The target, a DNA-binding helix-turn-helix protein from Fusobacterium: MTLGEQIKKYREKYGLSQRGFSNKVNISQAYISMLEAEKEVKLDPEKLEVLEKLLAEDLLNTIVKNEEEKENKNMEKKDNDLVQENKALKENIKELIKIIEKIYSDMDAFALGVKIGTLKSKIKD

The starting design, a 66-residue minibinder: NSEEEEKFYKEAARIARKYKRNIYDILADAVENGKSIEELKKDLEKLAKKAADEAKKHLEKIKKAQ

The site was largely helical, with a hydrophobic strip running through target Leu59, Ile63, Leu96, Ile99, Ile100, Ile103, Met107, Phe110 and Val114. The binder laid two helices along it, with salt bridges to target Glu49, Glu52, Glu95 and Asp108 at the margins. All structures and effects on binding here are a model's predictions, not measurements. Each design altered the baseline, the best binder up to that point.

## Design 1

Y9F, R21H, I23P and I62D together made the binder far less likely to bind, by the model. No reliable pose emerged. Binder Tyr9 had touched target Lys115, and Arg21 had paired with target Glu52. Proline probably disrupted the helix beside target Ile103 and Tyr104, while aspartate brought charge to a greasy contact with target Val114, but no cause was isolated.

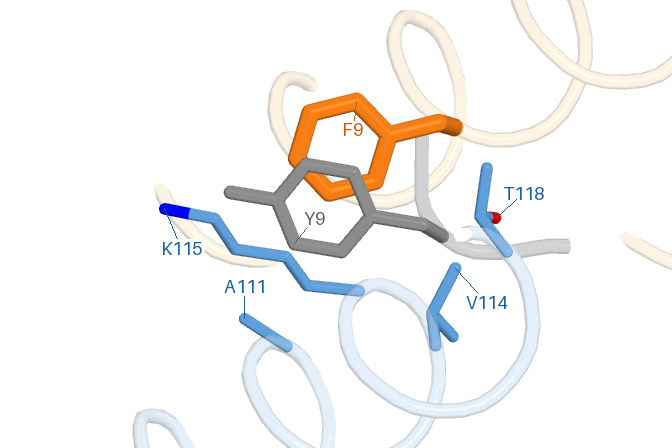
Y9F near target Lys115 and Val114, with the old side chain gray, the new one orange and target residues blue. These views use one predicted model apiece and draw its polar contacts as dashes; the description keeps to bonds found in a majority of the models.

## Design 2

With A51P, the modelled interface deteriorated sharply. Binder Ala51 had rested against target Met107, and the variant could not be placed with confidence. Proline lacks the backbone NH that a helix needs, so it probably distorted the second helix.

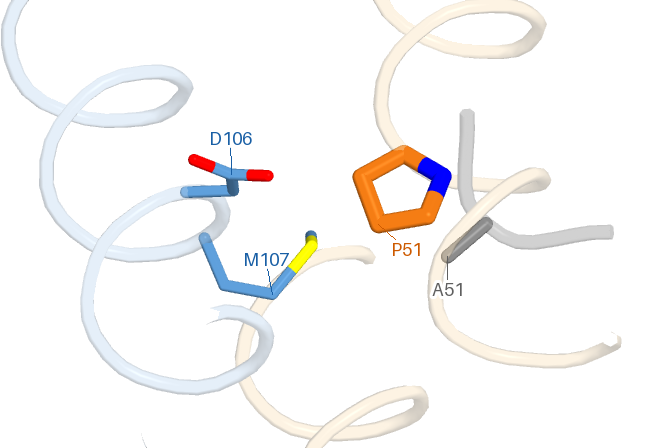
A51P beside target Asp106 and Met107.

## Design 3

Y9W, I15V, E32D and L44N were expected to reduce affinity greatly. Tryptophan added target Val114 to the Lys115 contact, and aspartate only grazed the target. Valine lost target Phe110, however, and asparagine kept target Leu96 but lost Ile100. Thinner hydrophobic packing was a plausible cause.

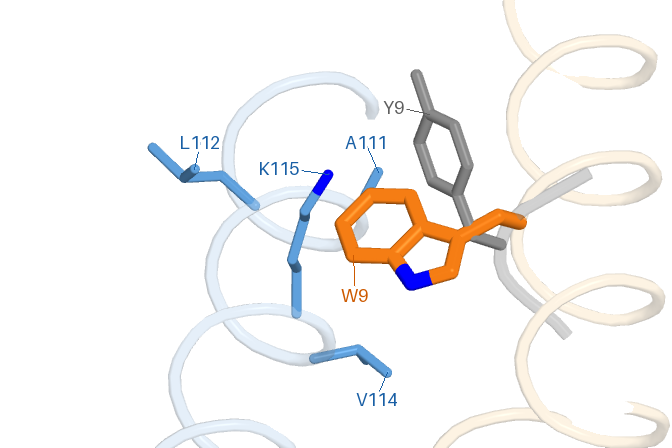
Y9W near target Val114 and Lys115, with the old binder laid onto the new pose.

## Design 4

A16S made the binder more likely to bind, by the model. Serine kept alanine's contact with target Met107 and added a hydrogen bond to that residue's backbone. The hydroxyl apparently supplied a polar anchor with little extra bulk. Binder Lys41 also settled against target Glu95, and this design became the baseline.

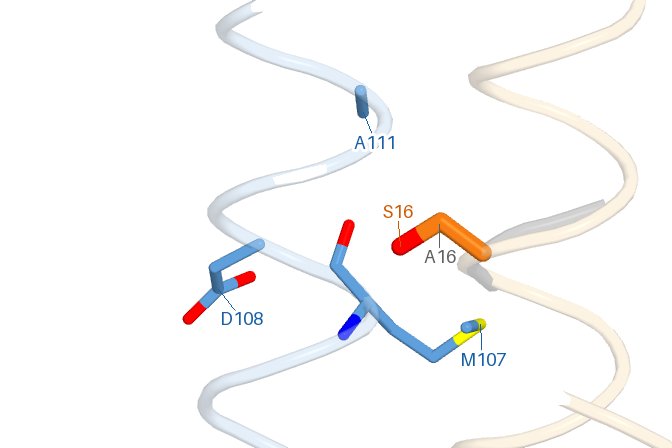
A16S beside target Met107, Asp108 and Ala111.

## Design 5

A51G caused a large deterioration in the modelled interface. Without alanine's methyl group, the position hardly reached target Met107. Glycine also favors helices poorly, so this result and the proline one suggested a need for both a small contact and a steady backbone.

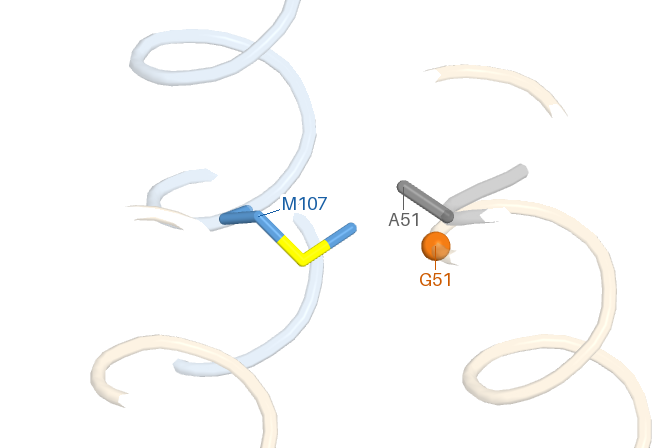
A51G next to target Met107.

## Design 6

E5A, A12G, I37V and A55R left predicted affinity about the same. Ala5 gave up a hydrogen bond to target Ser121, and Gly12 lost most of its contact with target Phe110 and Val114. Meanwhile, Val37 added target Leu96 and Arg55 formed a salt bridge with target Asp106. Gains and losses may have cancelled, and none of these substitutions was kept.

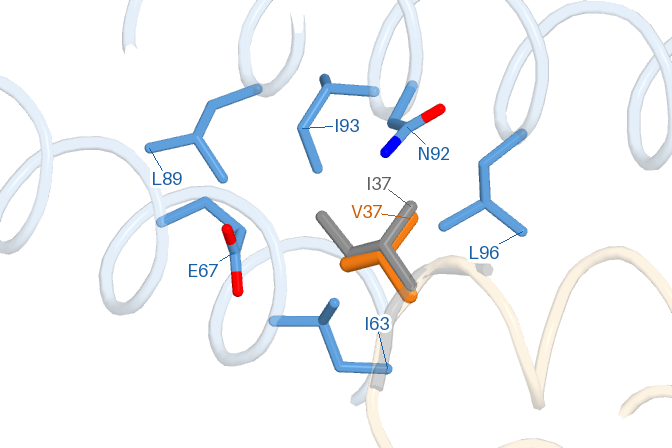
I37V among target Glu67, Asn92, Ile93 and Leu96.

## Design 7

E45Q made no appreciable difference to the modelled interface. Glutamine lay against target Ile99 as glutamate had, suggesting that this contact did not depend on charge. The baseline retained Glu45.

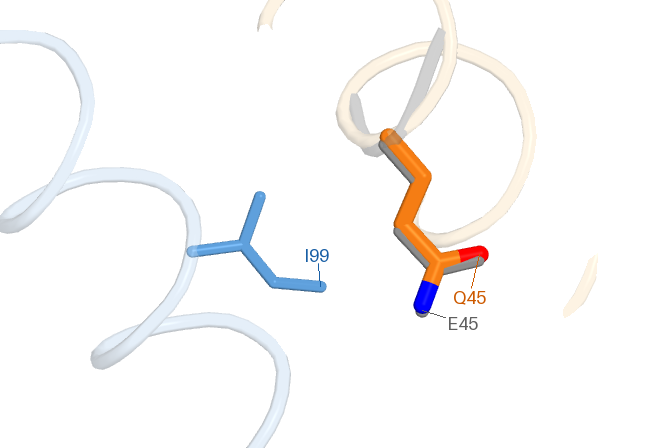
E45Q beside target Ile99.

## Design 8

By the model, E5A, R17K, L27V and K41R made binding much less likely. Ala5 again lost target Ser121, and Lys17 let go of target Pro45. Val27 kept target Leu59 but traded Ala56 and Ile63 for Leu60. Arg41 kept its charge yet lost the hydrogen bond to target Asn92 and the salt bridge to Glu95. These chemically conservative swaps may have spoiled a geometry-dependent fit.

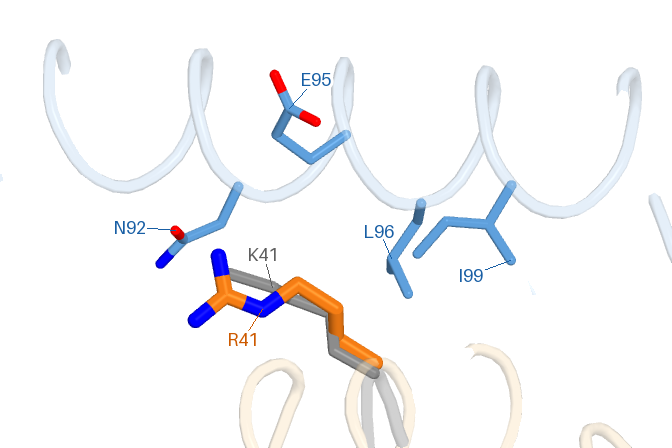
K41R near target Asn92, Glu95, Leu96 and Ile99.

## Design 9

The modelled interface deteriorated badly with E5F, Y9W, R21A and L27R. No dependable pose remained. Alanine could not replace the salt bridge from binder Arg21 to target Glu52, and arginine put charge where binder Leu27 had met target Ala56, Leu59 and Ile63. Either could have contributed, as could the bulky rings at positions 5 and 9.

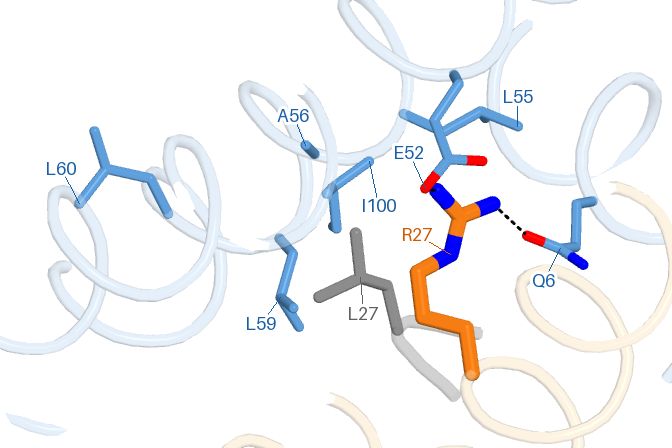
L27R near target Ala56, Leu59 and Leu60.

## Design 10

L40V was roughly neutral for predicted affinity. The shorter side chain held target Leu96 but lost Ile63, which binder Ala30 picked up, perhaps compensating. The baseline stayed unchanged.

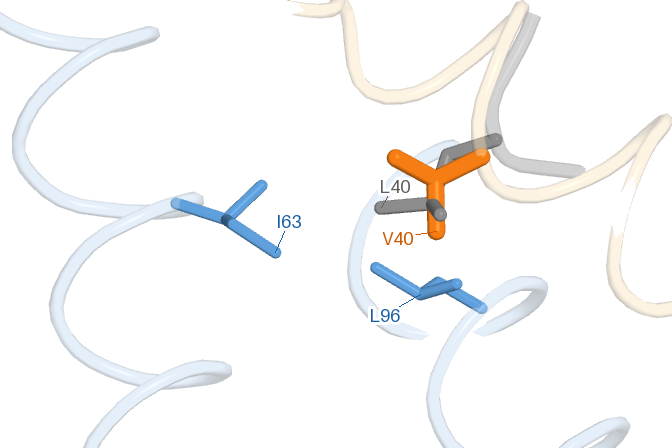
L40V by target Ile63 and Leu96.

## Design 11

R21K, K35L, I37Y and A51V were expected to reduce affinity substantially. Lys21 lost the salt bridge to target Glu52, while loop position 35 still made no lasting contact. Tyr37 left target Glu67 and Ile93 and hydrogen-bonded to Glu95. Val51 shifted from target Met107 to Asp106, and binder Ser16 lost Met107 too, suggesting that the helices had been displaced.

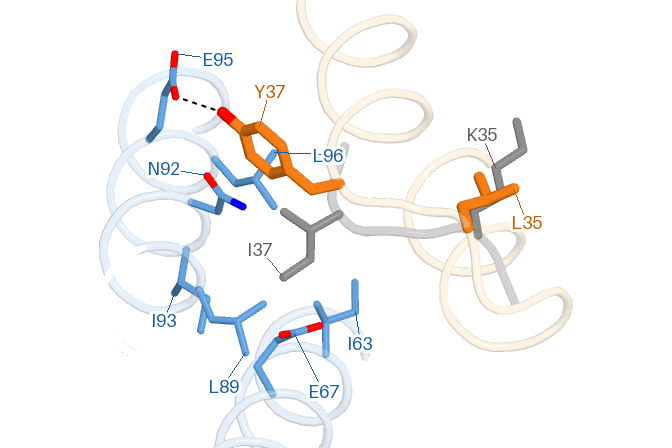
I37Y and K35L, with target Glu67, Asn92, Ile93, Glu95 and Leu96.

## Design 12

With Y9M, the binder was about as likely to bind as the baseline, by the model. Methionine touched target Lys115 just as tyrosine had, so the aromatic ring seemed dispensable. The substitution was not carried forward.

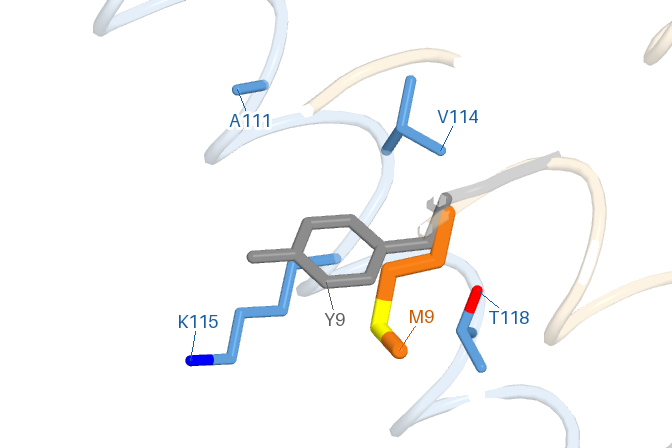
Y9M near target Lys115 and Thr118.

## Design 13

S16K was expected to reduce affinity. Lysine touched target Met107 and Ala111 but lost serine's backbone hydrogen bond, and it formed no salt bridge with nearby target Asp108. Together with the alanine comparison, this pointed to the value of a short hydrogen-bond donor.

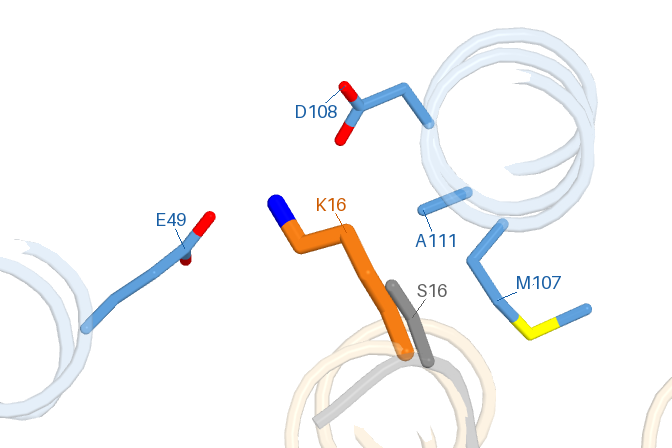
S16K near target Met107, Asp108 and Ala111.

## Design 14

E5A, Y9E, I37V and L40V improved the modelled interface. Ala5 lost target Ser121 but kept its backbone hydrogen bond to Thr118. Glu9 touched target Lys115 and Thr118, and binder Glu6 gained a salt bridge with target Lys122. Val37 added target Leu96 and a backbone hydrogen bond to Glu67, while Val40 retained both Ile63 and Leu96.

The smaller valines may have let the helix sit closer, and glutamate may have suited the lysine-bearing patch. Only Y9E had not appeared in a neutral design, but it was never tested alone, so the credit belonged to the combination. This design became the baseline.

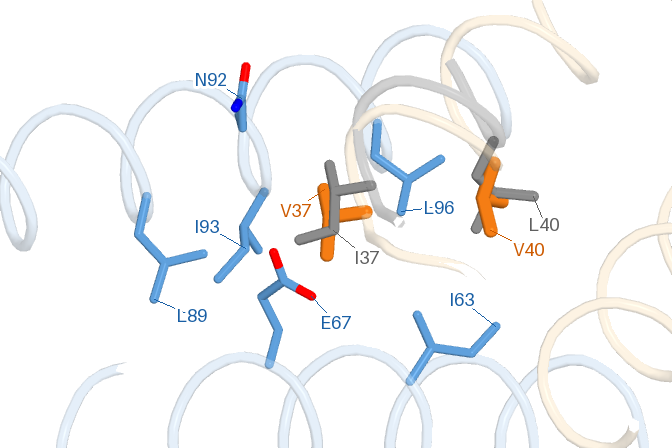
I37V and L40V near target Ile63, Glu67, Ile93 and Leu96.

## Design 15

I23V left the modelled interface about level. Valine kept target Ile103 and Tyr104 and added Ile100, while binder Leu44 lost target Leu96. Either branched hydrophobic residue appeared to fit, and Ile23 was retained.

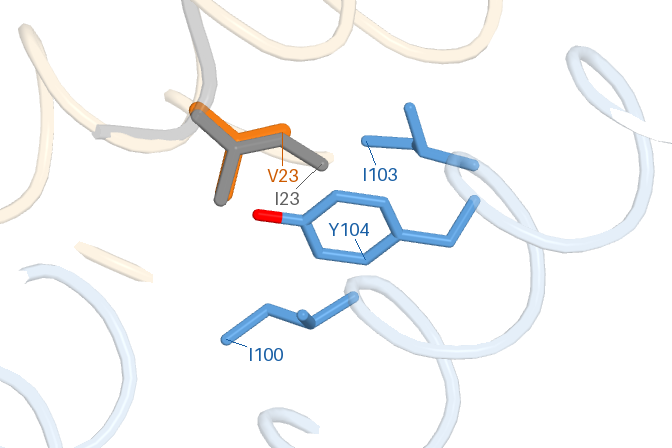
I23V against target Ile100, Ile103 and Tyr104.

## Design 16

S36Y made binding far less likely, by the model. The variant had no trustworthy pose. Binder Ser36, in the loop, had only brushed target Glu67, so the contacts did not explain the result. Serine may have capped the start of the second helix.

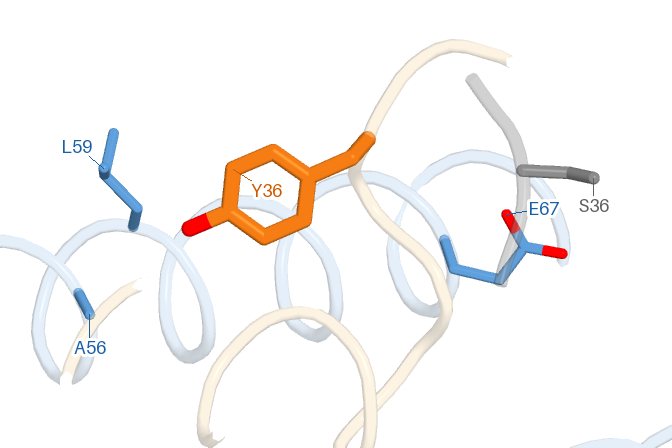
S36Y with target Ala56, Leu59 and Glu67, the variant laid onto the earlier design's pose.

## Design 17

I15V, V37E, L44F and A51T brought a steep fall in expected affinity. The model found no convincing pose. Glu37 would have put charge near target Glu67, Ile93 and Leu96. The other substitutions altered side chains that had met target Phe110, Ile100 and Met107, and their separate effects were unresolved.

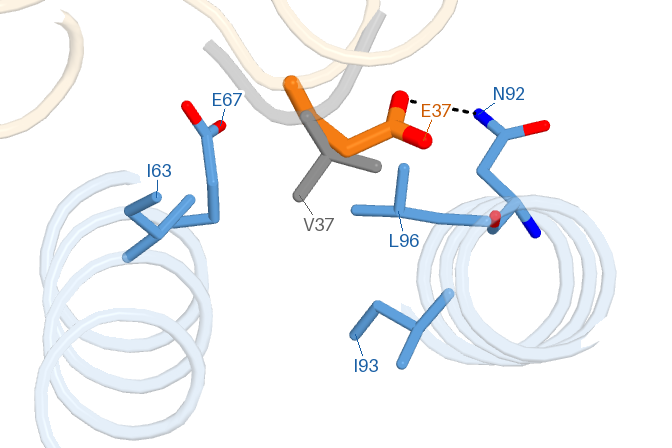
V37E among target Glu67, Asn92, Ile93 and Leu96.

## What the target wants

Design 14 was the best overall, carrying E5A, Y9E, A16S, I37V and L40V. Its interface was confidently modelled, and it was predicted to be far more likely to bind than the starting design.

Final sequence: NSEEAEKFEKEAARISRKYKRNIYDILADAVENGKSVEEVKKDLEKLAKKAADEAKKHLEKIKKAQ

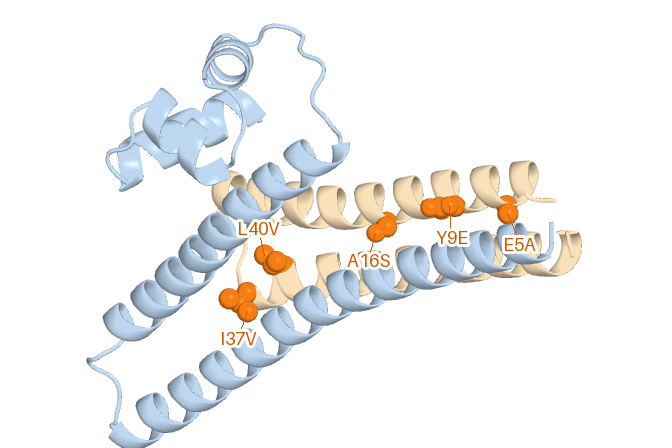
The final complex, with the target pale blue, the binder pale orange and side chains that differ from the start as orange spheres.

The predictions favored two intact helices covering the target's hydrophobic strip. The clearest preferences lay around target Met107: serine at binder position 16 to bond with its backbone, and alanine at 51 against its side chain. Aliphatic residues suited binder positions 15, 23, 27, 37, 40 and 44, with valine accepted at 23, 37 and 40.

At the margins, the favored designs kept binder Arg21 paired with target Glu52, and binder Lys41 with target Asn92 and Glu95, though neither was varied alone. Binder Lys20 and Tyr24 also made broad contacts but went untested. Positions 9 and 45 allowed some variation.

The predictions argued against proline or glycine at binder position 51, lysine at 16 and tyrosine at 36. On the weaker evidence of grouped substitutions, they also disfavored proline at 23, shortening Ile15 or Leu27, β-branched residues at 51, and charged or polar side chains facing the hydrophobic strip at 27, 37, 44 or 62.